The starting design is an antibody Fv with no reliably predicted position on its target, a quercetin dioxygenase-like cupin family protein from Methylococcales. None of these binders was made or tested; all structures and binding effects are computed.

Target sequence: MLKIPTTGLITAALSTLFLAGPHTVFAEPKTGFNRTVLLEKKLELPSPSIDTKMIRVEFPPAFKTPWHTHEGPGPRYVVKGTLKVVEGGKTNTYSAGQVFWETGDLMSVENIGDNVAELIIFELAPTK

Starting design: VH: EVQLVESGGGLVKPGGSLRLSCAASGFISRNVWEHWVRQTPEKRLEWVATIRVFDNKKYFPDSVKGRFTISRDNAKNSLYLQMNSLRAEDTAVYYCARIKFSLRNDINTIDVVWGQGTTVTVSS VL: DIVMTQTPLSLSVTPGQPASISCKSSQRLWFDDPDGPLNWYLQKPGQSPQLLIYYASTRDSGVPDRFSGSGSGTDFTLKISRVEAEDVGVYYCMQIFKNPYTFGGGTKVEIK

Predicted starting complex, target first:
Amino acid sequence: MLKIPTTGLITAALSTLFLAGPHTVFAEPKTGFNRTVLLEKKLELPSPSIDTKMIRVEFPPAFKTPWHTHEGPGPRYVVKGTLKVVEGGKTNTYSAGQVFWETGDLMSVENIGDNVAELIIFELAPTK
Amino acid sequence: EVQLVESGGGLVKPGGSLRLSCAASGFISRNVWEHWVRQTPEKRLEWVATIRVFDNKKYFPDSVKGRFTISRDNAKNSLYLQMNSLRAEDTAVYYCARIKFSLRNDINTIDVVWGQGTTVTVSS
Amino acid sequence: DIVMTQTPLSLSVTPGQPASISCKSSQRLWFDDPDGPLNWYLQKPGQSPQLLIYYASTRDSGVPDRFSGSGSGTDFTLKISRVEAEDVGVYYCMQIFKNPYTFGGGTKVEIK
């Protein structure tokens, strides 16, 4: 059974007109309190006391860290840019708004973007 | 100065068990990895267990997985290797080793300390 | 597990002559950098192994400058510009890229 739409009306154009009128519909500003869990991690501590640090790191374009470890694990938050992270034999890429957990394994970080990248580090380490 | 002293080696029959100990002198520091490394009679080195001190993450090669376990007693600053279901190919000198990764004034260094070793012989 | 292949298995060197030892990994240890997560050790007769080179090319404190390391990716080299009697022993490479860490099979260096 062959059905051919009526040519003249192309009522699809009317549907298009329906969409063509977002005139300037000004979307309401997003409002309201919103809570989103970015990372949740269970950690067994080796000591009843730990030191914590919060560190801001800025990476120039193309900058790559030498191989290193951090004093302790913890969450990292990418504020801006795109970072390639090699840790414990695994490679991952993270962009602005993403969070990841660094375990304290041997690692390197590279800014693979064209602009300065910014990372916030929260370190958890045993008290000296 | 950190020193590591192994003990607990000896002669054991196939299928038997041994527990090795490694006593460390000196200060416990952050970001420390502790290891058991064995050297066969043919002088081949093999990493057989690793523990990260901070969170007790453990790693084993396939050759010993399921038979060996690693643990530490933080109060005694001591590392242990429990070896079960021992085989003739487990015959070796067992070293404990400590690897500390350091970042100081933008200089990355590795500090590695080895013990003197303890001999395990698996023979019928 | 990452397999590390060392060549040659033994090396007999006239004193004062150079020596070169190769270490090849079964997978890349680093993607785009001459530095790699690879260490070199020397075990002298009757001793525990001692660190010579870490991160492929950095000499440990007190290691003479006749020792140098290089390489990246899968291929790493230890060179001794002039072999001396105290350099006799077995040399091992070890990858620290991924647990479990793995050693090369060793290269015995002798004076002929």

Numbering runs sequentially along each chain. Binder residues are marked heavy or light, and unmarked residues belong to the target. Each candidate is built from and compared with the template, the best design so far.

The first candidate combines heavy F54→Y in CDR-H2 with light P37→G in CDR-L1, where no contacts can be assigned. Think of the pair as a downgrade to predicted binding. The pose stays uncertain, so contacts offer no explanation.

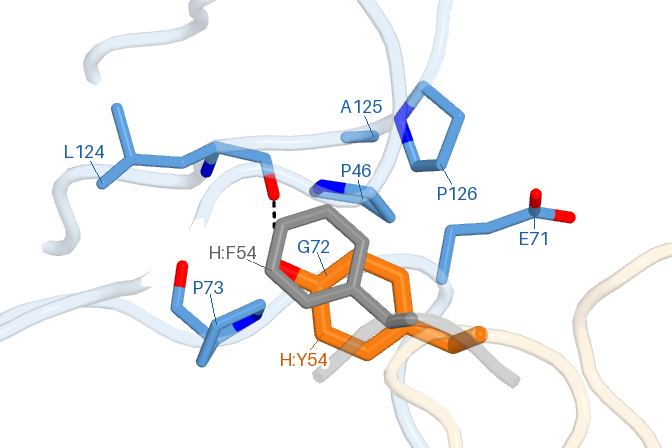
Heavy F54→Y, with the old side chain gray, the new one orange, and target residues including P73 and P126 blue. Only one of the repeated predictions is pictured each time, with dashes for its possible hydrogen bonds; some don't hold up in repeat predictions, and the text doesn't count them.

Heavy N108→S shortens a polar CDR-H3 side chain whose contacts are likewise undefined. The predicted affinity far exceeds that of the start, and this candidate becomes the template. A definite pose appears, with heavy S108 hydrogen-bonding to the backbone of W67. Serine probably fits where the longer amide cannot.

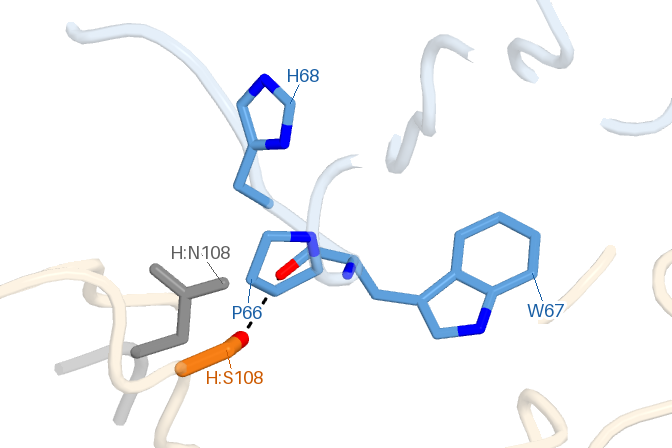
Heavy N108→S beside P66, W67 and H68.

Light I96→L and light N99→K alter CDR-L3, where isoleucine rests against L106 and asparagine grazes D105. The binder is now expected to bind less readily. Leucine still meets L106 and lysine forms a salt bridge with D105, but heavy Y59 loses its bond to D105 and packing at G88 and G104 disappears. The new charge pair may not repay these disturbances.

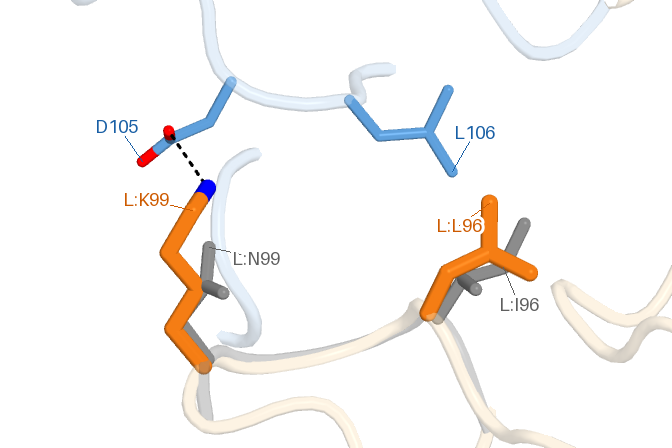
Light I96→L and light N99→K beside D105 and L106.

Heavy F54→V trims a ring lying across P46, P73, P126 and their neighbors, while heavy D106→L replaces an acid that skims P66. Relative to the template, predicted binding improves, and both substitutions are carried forward. Valine contacts E71 and P126, and leucine covers F63 and P66. Relieved crowding or removal of a charge beside a nonpolar patch could be responsible.

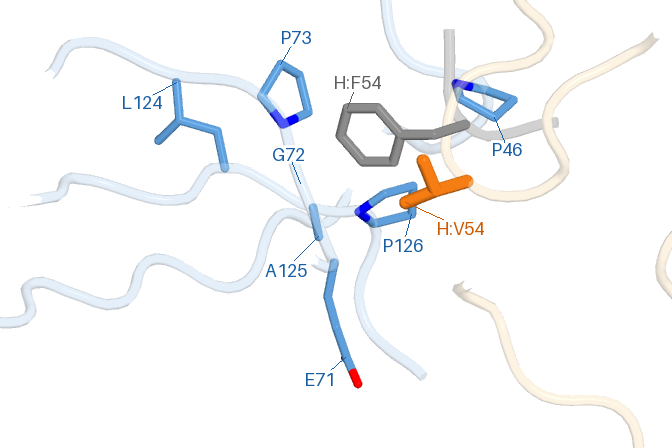
Heavy F54→V beside E71, P73 and P126.

Heavy R30→I accompanies heavy N56→F. The CDR-H1 arginine pairs with E71 and bonds to the P126 backbone; the CDR-H2 asparagine touches P46. Think of the combination as neutral for predicted binding, leaving the template in place. Isoleucine makes only glancing contacts, phenylalanine keeps P46, and heavy K57 gains a salt bridge to D105. Gains may offset losses.

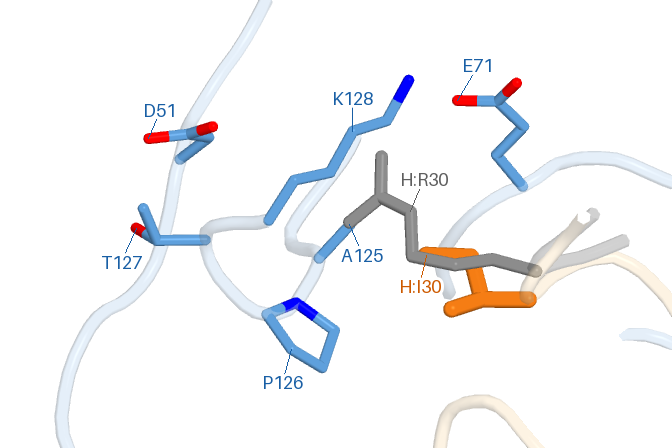
Heavy R30→I beside E71, P126 and K128.

Heavy N56→P and heavy F101→L replace the asparagine on P46 and a CDR-H3 ring spanning T69 and L106. The modelled affinity trails that of the template. The pose shifts, proline meets E44, and leucine retains only T69. Either a constrained backbone or the shorter reach of leucine could explain this.

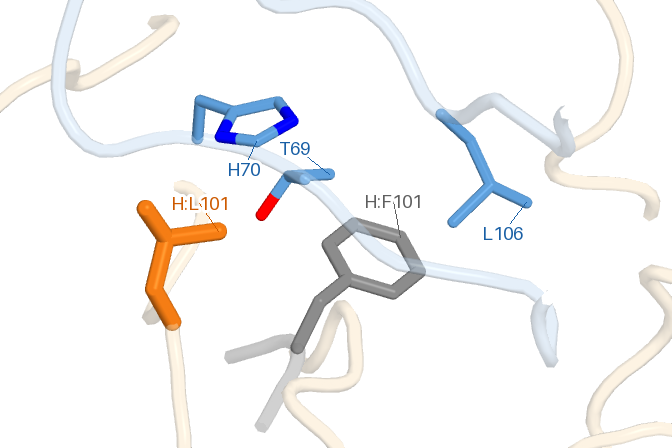
Heavy F101→L beside T69, H70 and L106.

Light W30→G and light F31→Y change CDR-L1, where tryptophan covers K64, W67 and V86 and phenylalanine brushes T91. The binder is now predicted to bind more readily, and it becomes the template. Glycine hardly reaches W67, while tyrosine takes over the tryptophan's patch and adds S108. Light Y55 also gains a hydrogen bond to the W67 backbone. Removing bulk plausibly lets the light chain settle around W67.

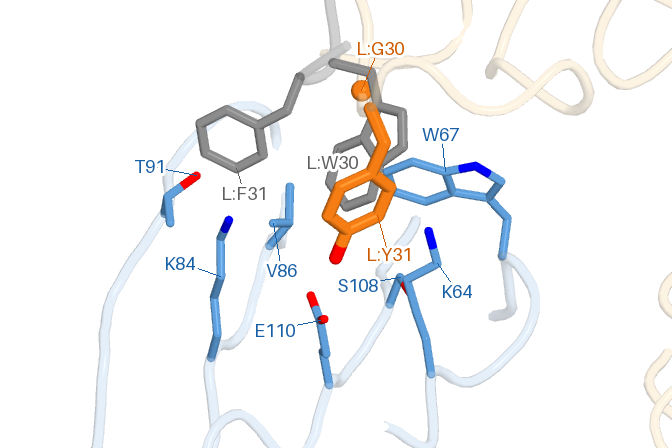
Light W30→G and light F31→Y beside K64, W67 and V86.

Heavy F101→H and heavy L103→F alter the ring on T69 and L106 and the leucine on P66 and H68. Relative to the template, computed binding deteriorates. The new phenylalanine keeps the leucine's partners, but histidine misses L106. Both replacements of heavy F101 lose this contact, suggesting that it matters.

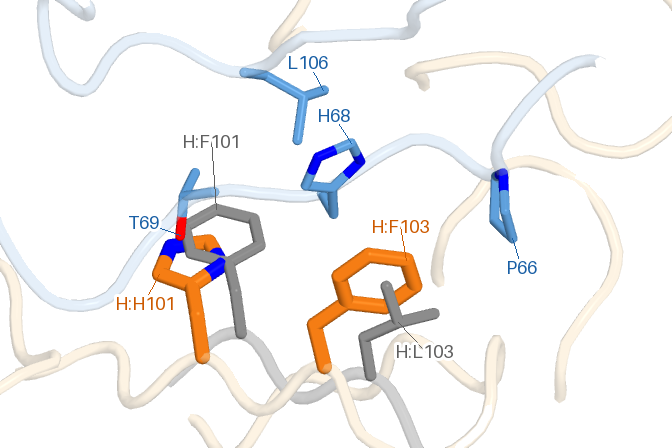
Heavy F101→H and heavy L103→F beside P66, H68, T69 and L106.

Heavy R52→E reverses a CDR-H2 charge that pairs with E102 beside G104, and heavy L106→Y enlarges the residue on F63. Think of these as a large downgrade to predicted binding. No dependable pose remains. Repulsion between glutamate and E102 is a likely cause, although the bulky tyrosine may contribute.

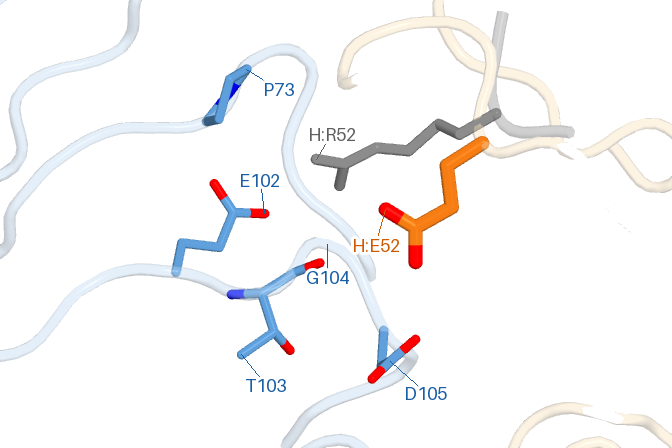
Heavy R52→E, laid onto the template's pose, beside E102, G104 and D105.

Heavy R30→G comes with light G30→A. In this template the arginine pairs with D51, bonds to the P126 backbone and lies against A125 and K128; the glycine skims W67. The expected affinity falls below the template's. Alanine packs against W67, but heavy G30 holds no steady contact. A methyl group seems poor compensation for the arginine's interactions.

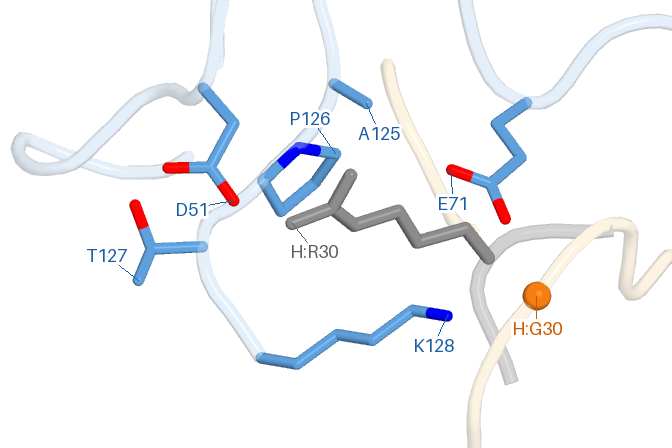
Heavy R30→G beside D51, P126 and K128.

Heavy Y59→P replaces a CDR-H2 tyrosine that hydrogen-bonds to D105. The binder is predicted to bind about as before, so the template stands. Proline makes no lasting contact, while heavy W33 gains a bond to the G104 backbone. The tyrosine's bond appears dispensable.

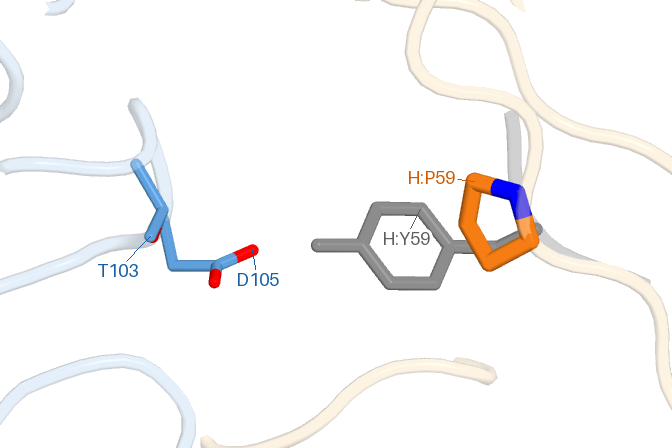
Heavy Y59→P beside T103 and D105.

Light D35→I and light P37→V change two CDR-L1 neighbors of W67, which engage it through a backbone hydrogen bond and packing, respectively. Relative to the template, modelled binding deteriorates. Valine keeps the packing, but isoleucine loses the bond, and light D33 loses its salt bridge to K64. The original residues may hold the loop in shape.

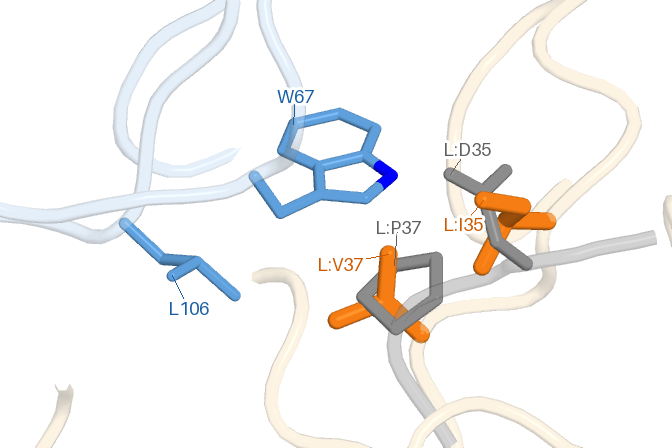
Light D35→I and light P37→V beside W67 and L106.

Heavy R30→D reverses the charge facing D51, and light F97→S removes a CDR-L3 ring lying on W67, V86 and G89. Think of this pair as a severe downgrade to predicted binding. Aspartate sits near the similarly charged E71, and serine preserves only the backbone bond to G89. Repulsion and lost hydrophobic packing probably compound each other.

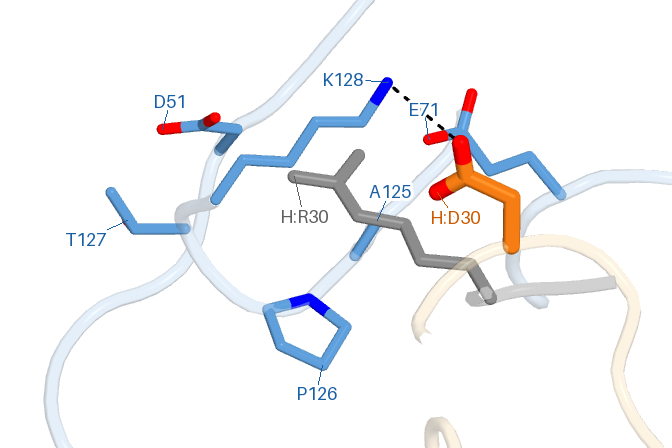
Heavy R30→D beside D51, E71 and K128.

Heavy R30→H and heavy N31→I replace the CDR-H1 partners of D51 and T69. The computed affinity trails the template's. Histidine hydrogen-bonds to E71, while isoleucine finds no steady partner. One new bond apparently cannot replace the arginine's contacts and the asparagine's hydrogen bond.

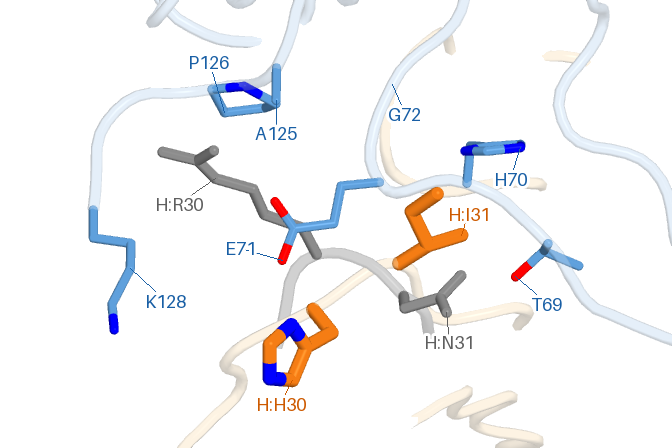
Heavy R30→H and heavy N31→I beside T69, E71 and P126.

Heavy L106→S and light Y31→E replace the leucine on F63 and the tyrosine on K64, W67, V86 and S108. The binder is expected to bind much as before, and the template is retained. Serine grazes P66, and glutamate forms salt bridges with K64 and K84, though close to E110. These bridges may balance the lost packing.

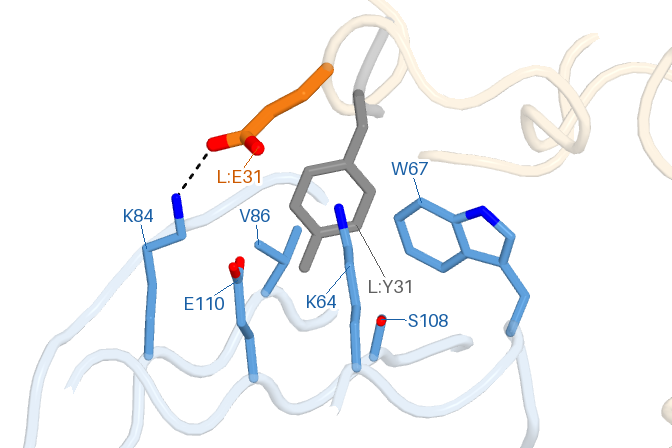
Light Y31→E beside K64, K84 and E110.

Heavy Y59→F removes the hydroxyl facing D105, and light Y31→N removes the ring on the W67 patch. Relative to the template, predicted binding is essentially unchanged, and neither is kept. Phenylalanine merely brushes D105, and asparagine K64. Neither tyrosine seems essential, so the earlier CDR-L1 gain may owe more to removing light W30.

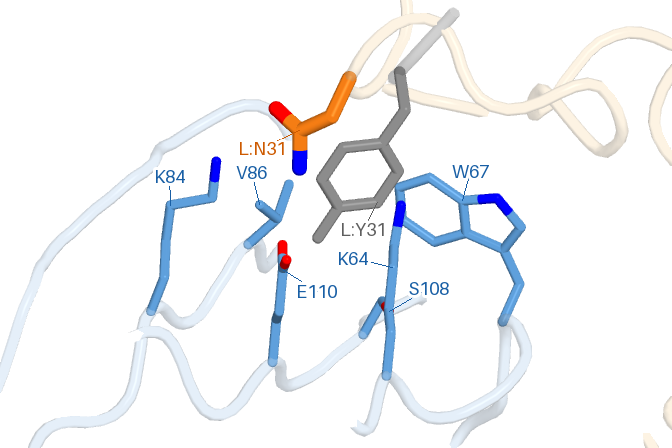
Light Y31→N beside K64, W67 and V86.

Heavy N56→M and light I96→T alter the residues on P46 and L106, respectively. The predicted affinity falls far short of the template's. Methionine keeps P46, but threonine scarcely reaches L106, and hydrogen bonds to the T103 and W67 backbones disappear elsewhere. Poorer hydrophobic cover of L106 is a plausible cause, though the two effects cannot be separated.

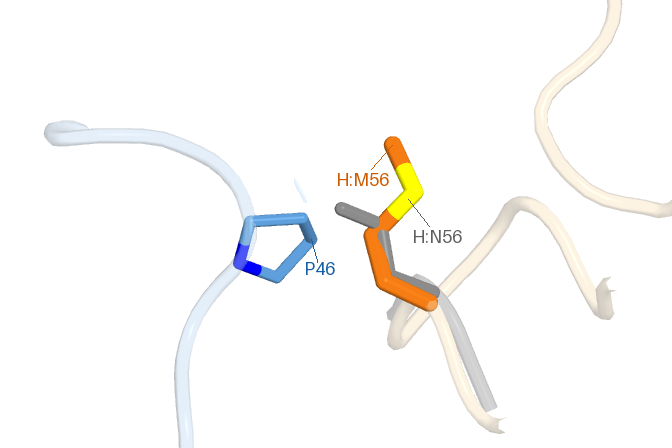
Heavy N56→M beside P46.

The best design overall carries heavy F54→V, heavy D106→L, heavy N108→S, light W30→G and light F31→Y. It has a confidently modelled interface and is predicted to bind far better than the start.

Final design: VH: EVQLVESGGGLVKPGGSLRLSCAASGFISRNVWEHWVRQTPEKRLEWVATIRVVDNKKYFPDSVKGRFTISRDNAKNSLYLQMNSLRAEDTAVYYCARIKFSLRNLISTIDVVWGQGTTVTVSS VL: DIVMTQTPLSLSVTPGQPASISCKSSQRLGYDDPDGPLNWYLQKPGQSPQLLIYYASTRDSGVPDRFSGSGSGTDFTLKISRVEAEDVGVYYCMQIFKNPYTFGGGTKVEIK

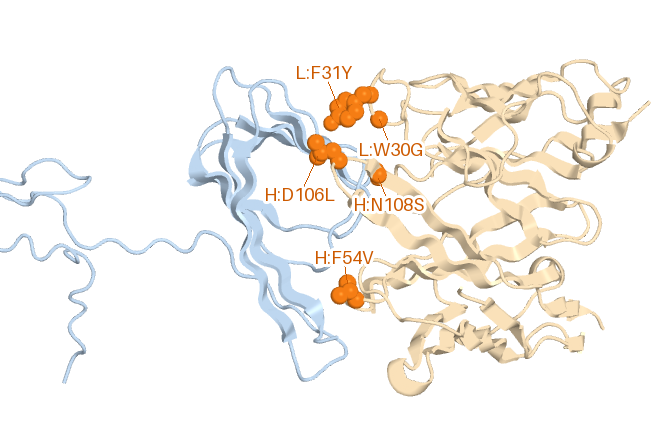
The final complex, with the target pale blue, the binder pale orange, and side chains that differ from the start as orange spheres.

The predictions favor a binder that fits closely around W67 and covers L106. The clearest preference is for a small hydrogen-bonding serine at heavy 108, the only improvement isolated by a single substitution. Paired substitutions suggest keeping phenylalanine at light 97 and heavy 101, isoleucine at light 96, and aspartate and proline at light 35 and 37. They also favor little bulk at light 30, a compact residue at heavy 54, and leucine or serine at heavy 106.

For the target's acidic residues, the predictions favor arginine at heavy 52, facing E102, and at heavy 30, near D51 and E71, although one pairing tolerates isoleucine at the latter. Heavy 59 and light 31 accept varied side chains. The largest predicted losses accompany an acid in place of either arginine or a small polar residue at light 96 or 97, making these the first substitutions to avoid.